The target is an NYN domain-containing protein from Puniceicoccales.

Target sequence: MTDHLLIDGYNVLHAWPELRRQMKRSVDGARDNLIETVRVIRSVDGLRITLVFDGKGDKPEVEYPGDDNGFAVLFAPAGISADALIEQIVRKAKKPERCQVISRDNLVIESIRAAGGYGYTPDDLADWVRRCEERQTRTIMNQSKSNNKLWKDSNPWDGLES

Starting nanobody, numbered sequentially rather than by an antibody scheme: EVQLVESGGGLVQPGGSLRLSCAASGVTSSDNIMGWFRQAPGKGREFVATHVSTSYGSRTNYADSVKGRFTISRDNAGNSVYLQMNSLRAEDTAVYYCLFKPLITSDGGLPFFYWGQGTQVTVSS

Co-folded model of the target and the binder:
């Protein structure tokens, strides 16, 4: 059973046309959109998510959007690429077979599989997000349809705070 | 492509009122979420209010810090959202951003969210 999804953030930003377009206006804005777009997997399937970007510092930095310990945004230190850091995480994991990695680089996917993990593409991630969004949208529409006064804690934007 | 334009910001004294507007263009479905976030200088982005619109009805939600003072509403066409801000306080000073997210995409694409450019609200004596 897999329980950890690791995502090469810039691979996905460049692979999804609308986010690639948004990066022209704001890289930070496109990153925020990616974070919240994949968060639905965390909400629906309960997986731990680590979203990895290249960074500039001497050491790795981590953020937890929405104060959720199960959703980390990790910035690799200078001189280490996001894909290299992801490969290290999987190779050092006690149970690499619980790891799923999203990358557009076939050599990275093959390296992850050799380590015992699973490798998938940004298109596979998009299909996964779509399935989770469909489930979440059905819940929202059912609550609106029912006119239910017990509809108390539905803020679909909870993760957009920073 | 969805584009959002905010308006209605300005300078106001404590206790005053402002009404923010956000007009969306490029909207292809009446089933969507619109809302407001704000960001004060040197601080993180903070949720303010949401309005979920579906063909079966609508729902609103508010941050605790603005409940009872702010009211979110939507025009009949559903392409504009408004934020009525009453009893304004100095801590309400921020850039207010409109957000939009579709609930249904007609082309099978992902339901990405979109930000507006922001409108400045300054509450100062």
């Amino acid at each position: 059973m897999t329980d950890h999804l690791l995502i090469d953030g810039y691979n996905v930003l460049h692979a999804w046309p609308e986010l690639r377009r948004q990066m022209k206006r704001s890289v930070d804005g496109a990153r925020d959109n990616l974070i919240e777009t994949v968060r639905v997997i965390r909400s629906v399937d309960g997986l731990r998510i680590t979203l990895v970007f290249d960074g500039k510092g001497d050491k790795p930095e981590v953020e937890y959007p929405g104060d959720d310990n199960g959703f980390a945004v990790l910035f690799a230190p200078a001189g280490i690429s996001a894909d290299a850091l992801i490969e290290q995480i999987v190779r050092k994991a006690k149970k690499p077979e619980r790891c799923q990695v999203i990358s557009r680089d076939n050599l990275v996917i093959e390296s992850i599989r050799a380590a015992g993990g699973y490798g998938y593409t940004p298109d596979d991630l998009a299909d996964w997000v779509r399935r989770c969004e469909e489930r979440q949208t059905r819940t929202i529409m059912n609550q609106s349809k029912s006119n239910n006064k017990l509809w108390k804690d539905s803020n679909p934007w909870d993760g957009l705070e920073s | 492509e969805v584009q959002l334009v905010e308006s209605g910001g300005g300078l106001v004294q404590p206790g005053g009122s402002l009404r923010l507007s956000c007009a969306a263009s490029g909207v292809t479905s009446s089933d969507n979420i619109m809302g407001w976030f704000r960001q004060a200088p040197g601080k993180g982005r903070e949720f303010v209010a949401t309005h979920v619109s579906t063909s079966y009805g609508s729902r609103t939600n508010y941050a605790d810090s603005v409940k009872g003072r702010f009211t979110i509403s939507r025009d009949n066409a559903g392409n504009s959202v408004y934020l009525q801000m009453n009893s304004l306080r100095a801590e309400d000073t921020a850039v207010y951003y409109c957000l939009f997210k579709p609930l249904i995409t007609s082309d099978g694409g992902l339901p990405f969210f979109y930000w507006g450019q922001g409108t400045q609200v300054t509450v100062s004596s």

Every structure and every effect on binding described here is a computational prediction, not a measurement.

Taken together, G109A/F112L appears to disfavor predicted binding. In the starting binder's CDR3, G109 only grazes target R130, while F112 lies against target W16, E18, L19, N33 and T37. The variant has no reliable pose. Leucine may cover that patch less well than a flat ring, although the methyl added at 109 could share the blame.

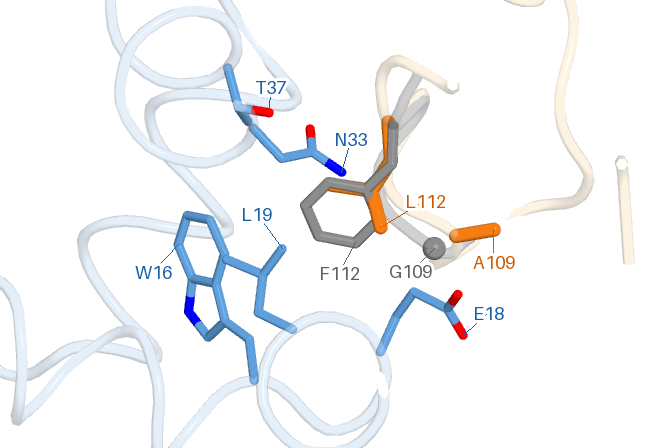
F112L and G109A near target W16, E18, L19, N33 and T37, with old side chains gray, new ones orange and target residues blue. Dashes in these pictures mark polar contacts in a single prediction; the description keeps to bonds found in a majority of the models.

In the G57Y/K101Y/L103V variant, predicted recognition of the target is far poorer. Beforehand, G57 in CDR2 brushes target S144; in CDR3, K101 forms a salt bridge with target E133 and touches W157, and L103 rests on target T137 and I140. The variant cannot be placed with confidence. Loss of the positive charge is one plausible cause, but no mutation is isolated.

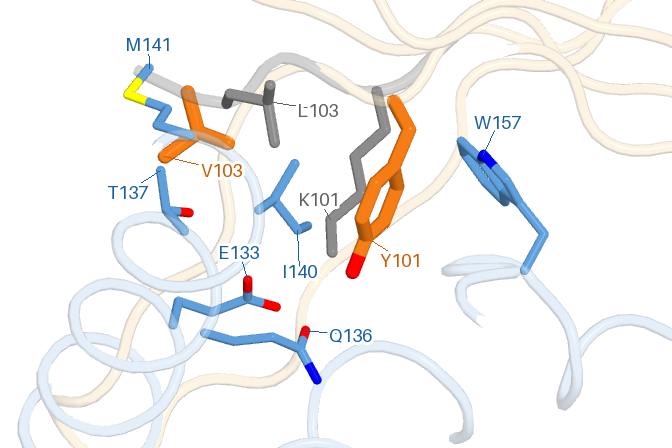
K101Y and L103V laid onto the earlier pose, near target E133, T137, I140 and W157.

The F112W variant's predicted affinity falls sharply. Phenylalanine's fit against target W16, L19 and their neighbors gives way to an uncertain binding mode. Tryptophan is also aromatic but larger, which suggests that this site selects for size and shape.

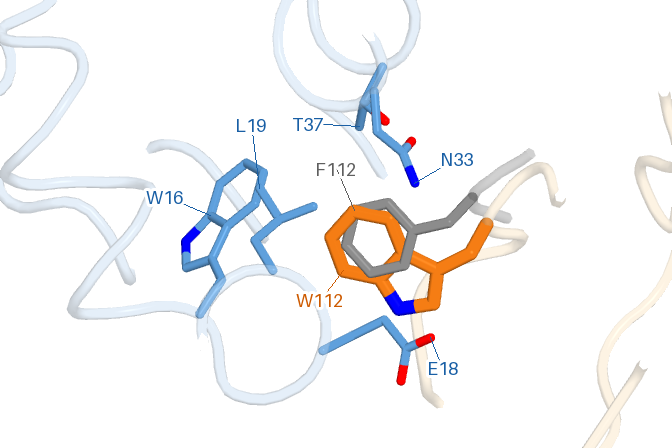
F112W beside target W16, E18, L19, N33 and T37.

As a set, T50V/G57S/F112D is predicted to disfavor binding strongly. The CDR2 residues have little contact to lose: T50 skims target N155 and W157, and G57 skims target S144. No dependable pose emerges. The likeliest cause is the aspartate, which removes the ring and would put a negative charge near target E18.

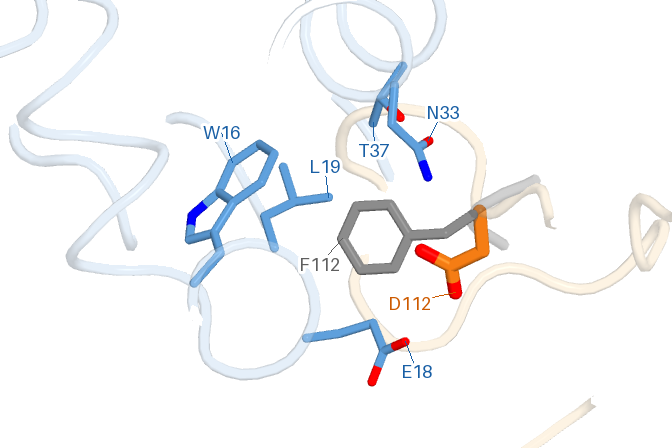
F112D laid onto the earlier pose, among target W16, E18, L19, N33 and T37.

In the V52F/G108S/L110V variant, modelled recognition is much poorer. V52 in CDR2 originally just reaches target I140 and P156. In CDR3, G108 makes a backbone hydrogen bond to target R130, and L110 nestles against target W16, A126, V129 and R130. The variant's placement is unresolved. A shorter side chain at 110 or lost flexibility at 108 could each unsettle the loop.

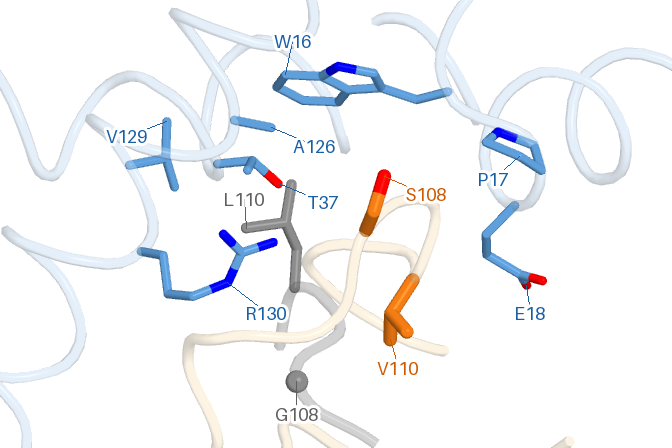
L110V and G108S laid onto the earlier pose, near target W16, A126, V129 and R130.

The P111L variant's predicted affinity rises greatly, and it replaces the starting design as the incumbent. The CDR3 proline rests on target E133; leucine keeps that contact and adds a backbone hydrogen bond to it. Replacing proline frees a backbone NH and relaxes the loop's geometry, which may explain the gain. The pose shifts, bringing framework W115 against target Q22 and R25, with a backbone hydrogen bond to the latter. Binder R45 loses its bond to target L160, and binder F47 its packing with target N155 and its bond to E161.

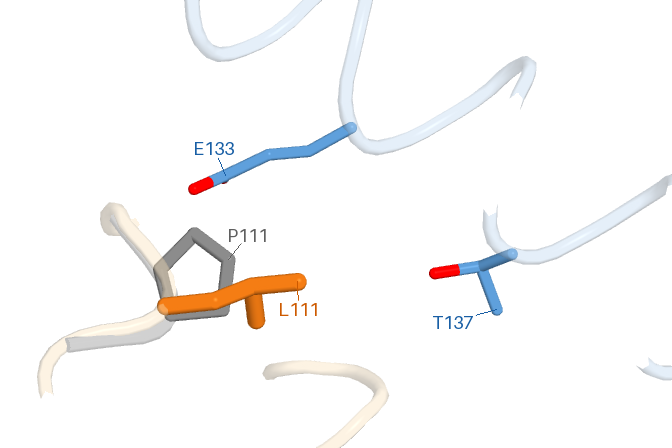
P111L beside target E133 and T137.

Added to this incumbent, L110I/F112N is expected to weaken binding severely. Both original side chains lean on target W16, with L110 also reaching target V129 and F112 target L19. The variant finds no convincing pose, perhaps because both halves of this hydrophobic contact change at once.

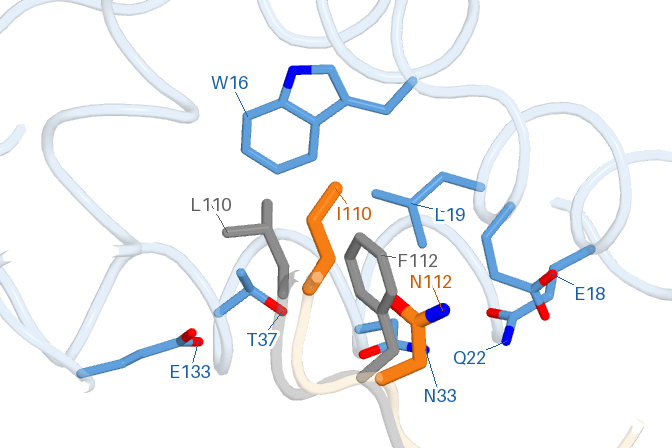
L110I and F112N laid onto the earlier pose, near target W16, L19, T37 and E133.

In the T54E/F113L variant, predicted recognition is far poorer. In the incumbent, CDR2's T54 touches target M141 and W151, while CDR3's F113 lies along target D32, N33 and E36 and makes backbone hydrogen bonds to Q22 and N33. The new complex is too uncertain to read. Either a charge beside nonpolar residues or the missing ring could be responsible.

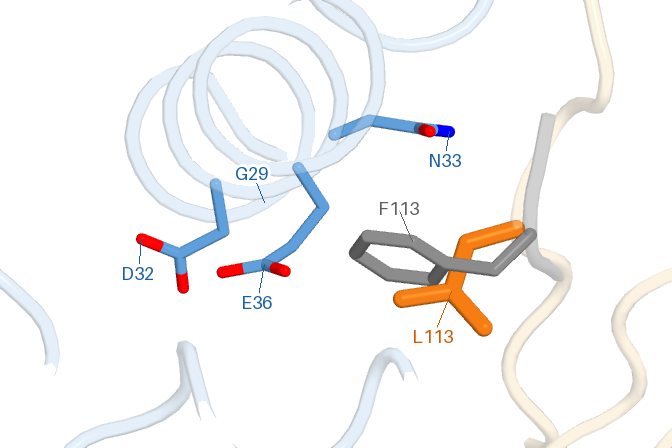
F113L laid onto the earlier pose, near target G29, D32, N33 and E36.

The F112N variant's computed affinity drops steeply. Without the ring against target W16 and L19, no trustworthy pose remains, presumably because a small polar amide cannot replace that nonpolar surface. This mutation suffices to account for the L110I/F112N result, leaving the effect of L110I unknown.

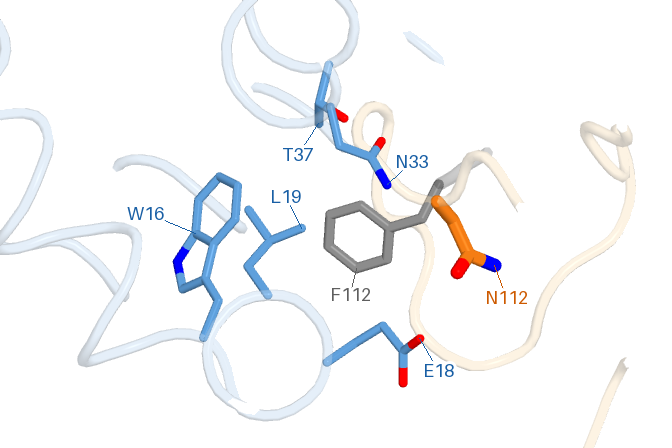
F112N laid onto the earlier pose, among target W16, E18, L19, N33 and T37.

Taken on its own, F113S appears to disfavor predicted binding. Serine retains the backbone hydrogen bond to target N33 but loses the one to Q22, along with the packing across D32, N33 and E36. In the shifted pose, binder G108 regains its bond to target R130, but binder R45 loses its salt bridge to target D32 and binder W115 loosens its hold on target Q22 and R25. The ring may help seat the nearby framework.

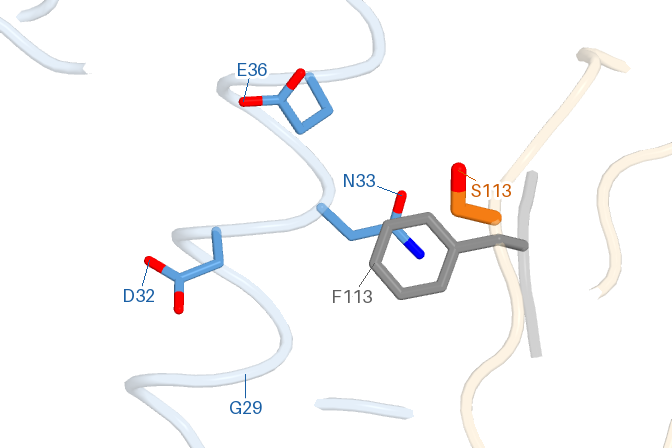
F113S beside target G29, D32, N33 and E36.

In the L99I variant, modelled recognition is far poorer. Both isomers touch target W157 from the base of CDR3, so the direct contact does not explain the result. Elsewhere, binder F113 leaves target D32 and binder W115 loses its packing with target Q22 and its bond to R25, although binder G108 recovers its bond to target R130. Branching next to the backbone may disturb the loop's footing.

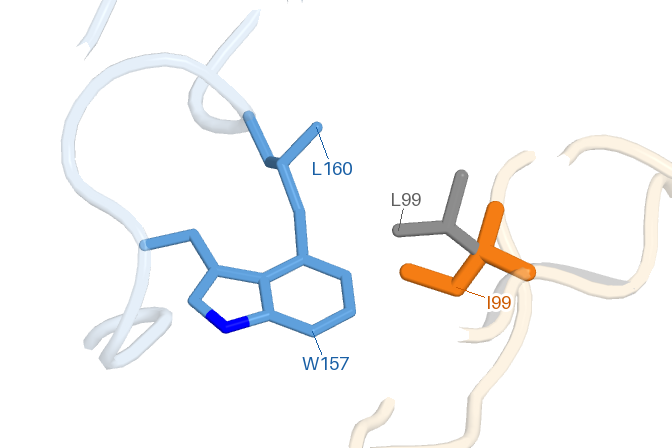
L99I near target W157 and L160, with the old binder laid onto the new pose.

The L110E/F113E variant's predicted affinity decreases greatly. The binder adopts a different pose: position 110 leaves the patch around target W16 and V129 without finding a stable partner, and position 113 trades target D32, N33 and E36 for glancing contact with M141, W151 and W157. Carboxylates probably suit neither original site, one being largely hydrophobic and the other acidic.

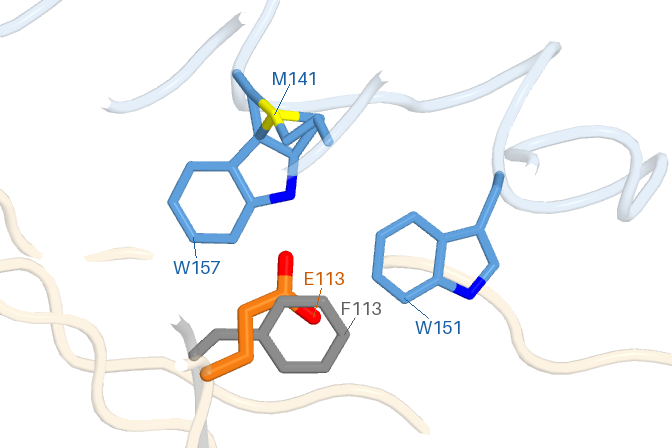
F113E near target M141, W151 and W157, with the old binder laid onto the new pose.

As a pair, R59M/I104V is predicted to favor binding, and both mutations join P111L in the incumbent. In CDR2, R59 touches target N148 and W151 and hydrogen-bonds to the N148 backbone; methionine keeps W151 and moves onto Q143 and S144. Binder T54 also gains target S144. In CDR3, residue 104 stays marginal, grazing target T137 and now M141. The contacts point toward the flexible, uncharged methionine, but the two effects are not separated.

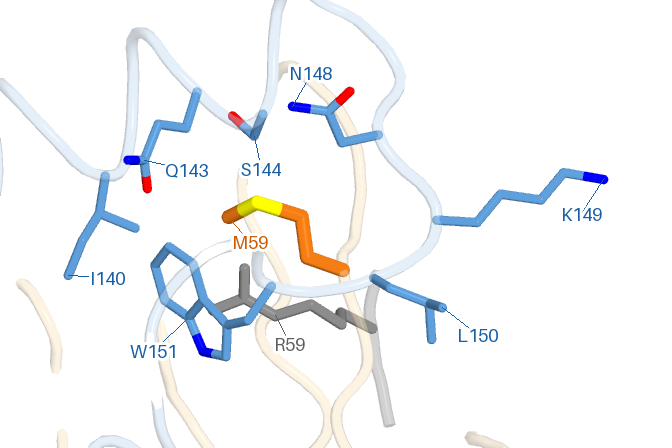
R59M among target I140, Q143, S144, N148 and W151.

In the Y56Q/S58Y/L110N variant, predicted recognition is poorer. In CDR2, Q56 preserves the tyrosine's contacts with target M141 and K145, and Y58 reaches target K149, L150 and W151 where serine had no steady partner. N110, however, abandons the patch around target W16. The pose shifts, giving binder K101 a salt bridge to target E133 but costing binder L111 its backbone bond there. The added contacts apparently cannot offset the losses in CDR3.

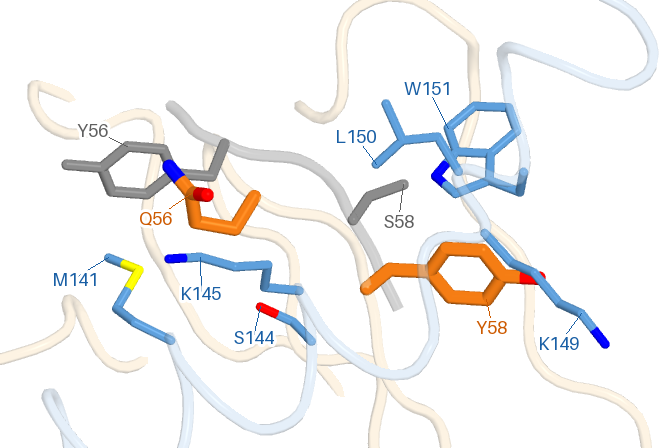
Y56Q and S58Y near target M141, K145, K149, L150 and W151.

The I33V variant's predicted affinity is roughly maintained, and the incumbent stays. This CDR1 position touches target W157 with either side chain, so isoleucine's extra carbon seems dispensable, even though binder M59 slips away from target Q143 and S144.

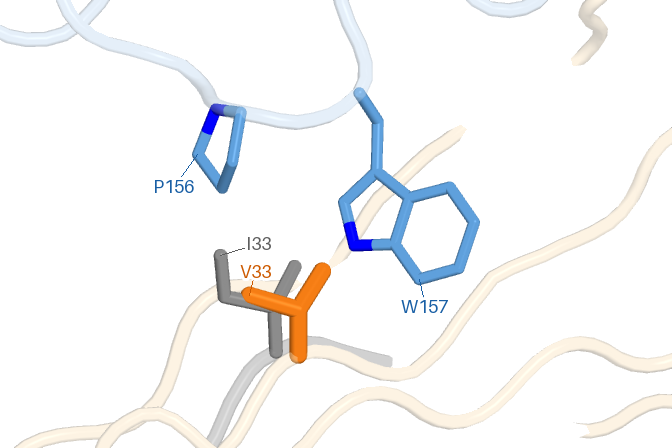
I33V beside target P156 and W157.

Taken together, L99Y/K101R/Y114T appears to favor predicted binding, and all three CDR3 mutations are carried forward. Where K101 only brushes target Q136, the longer arginine hydrogen-bonds to it. Y99 gives up leucine's contact with target W157, and T114 drops tyrosine's faint contacts with target E18, R21 and Q22. As the pose shifts, binder F37, R45 and Y56 settle against target E36, D32 and S144, respectively. The benefit could come from the new bond, the reseating or both.

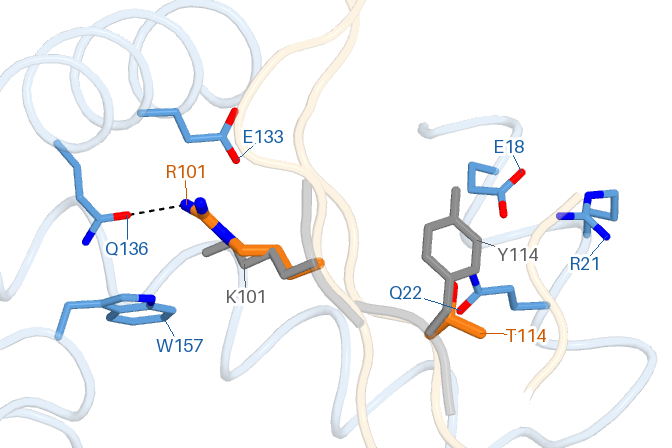
K101R and Y114T with target E18, R21, Q22, E133, Q136 and W157.

In the S58D/M59R/V104I variant, modelled recognition is poorer. Position 58 still lacks a steady partner, and 104 still skims target T137. R59 exchanges methionine's packing against target I140, Q143 and S144 for hydrogen bonds to the backbone of Q143 and S146. The pose shifts, with binder Y99 gaining target W157 while binder F37 loses target E36 and binder W115 its bond to target G29. This fits a preference for nonpolar packing at 59, without proving it.

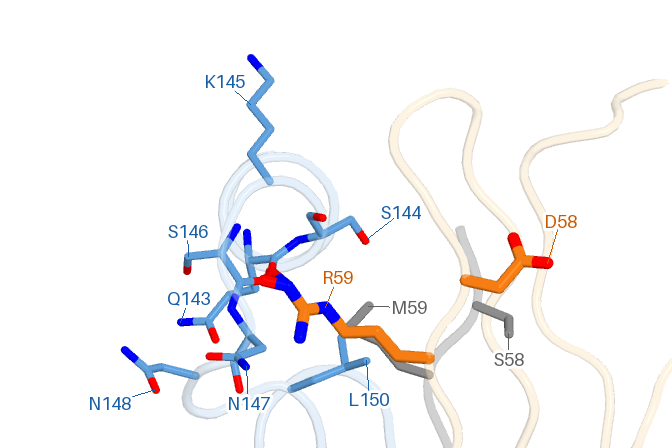
M59R and S58D near target Q143, S144, S146 and N148.

The best design overall is R59M/L99Y/K101R/I104V/P111L/Y114T, which has a confidently modelled interface and is predicted to bind far better than the starting nanobody.

Its sequence: EVQLVESGGGLVQPGGSLRLSCAASGVTSSDNIMGWFRQAPGKGREFVATHVSTSYGSMTNYADSVKGRFTISRDNAGNSVYLQMNSLRAEDTAVYYCYFRPLVTSDGGLLFFTWGQGTQVTVSS

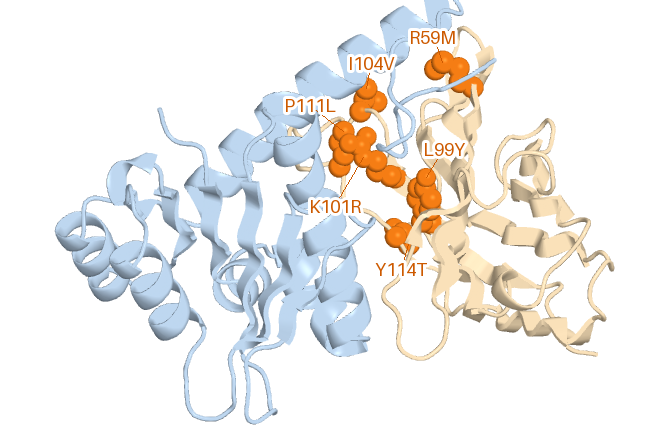
The whole final complex, with the target pale blue, the binder pale orange and side chains that differ from the start as orange spheres.

Against this target, the predictions favor a hydrophobic CDR3 stretch from 110 to 113. L110 covers target W16, A126, V129 and R130; F112 fits target W16, E18, L19 and T37; and F113 lies on target E36 with a backbone bond to N33. Leucine in place of proline at 111, making a backbone bond to target E133, is the only gain traced to a single mutation.

Around that core, binder G108 and L103 make backbone bonds to target R130 and T137, while framework F37, R45 and W115 engage the target helix bearing D32 and E36. The predictions also favor methionine at 59 against target I140, Q143 and S144, and arginine at 101 reaching target Q136, though each arrives with other mutations.

They disfavor a larger ring or a small polar or acidic residue at 112, loss of the ring at 113, and isoleucine at 99. Every design that replaces L110 also fares worse, always with other changes present. Even conservative substitutions in CDR3 can be costly in predicted binding, so side-chain shape appears to matter alongside hydrophobicity.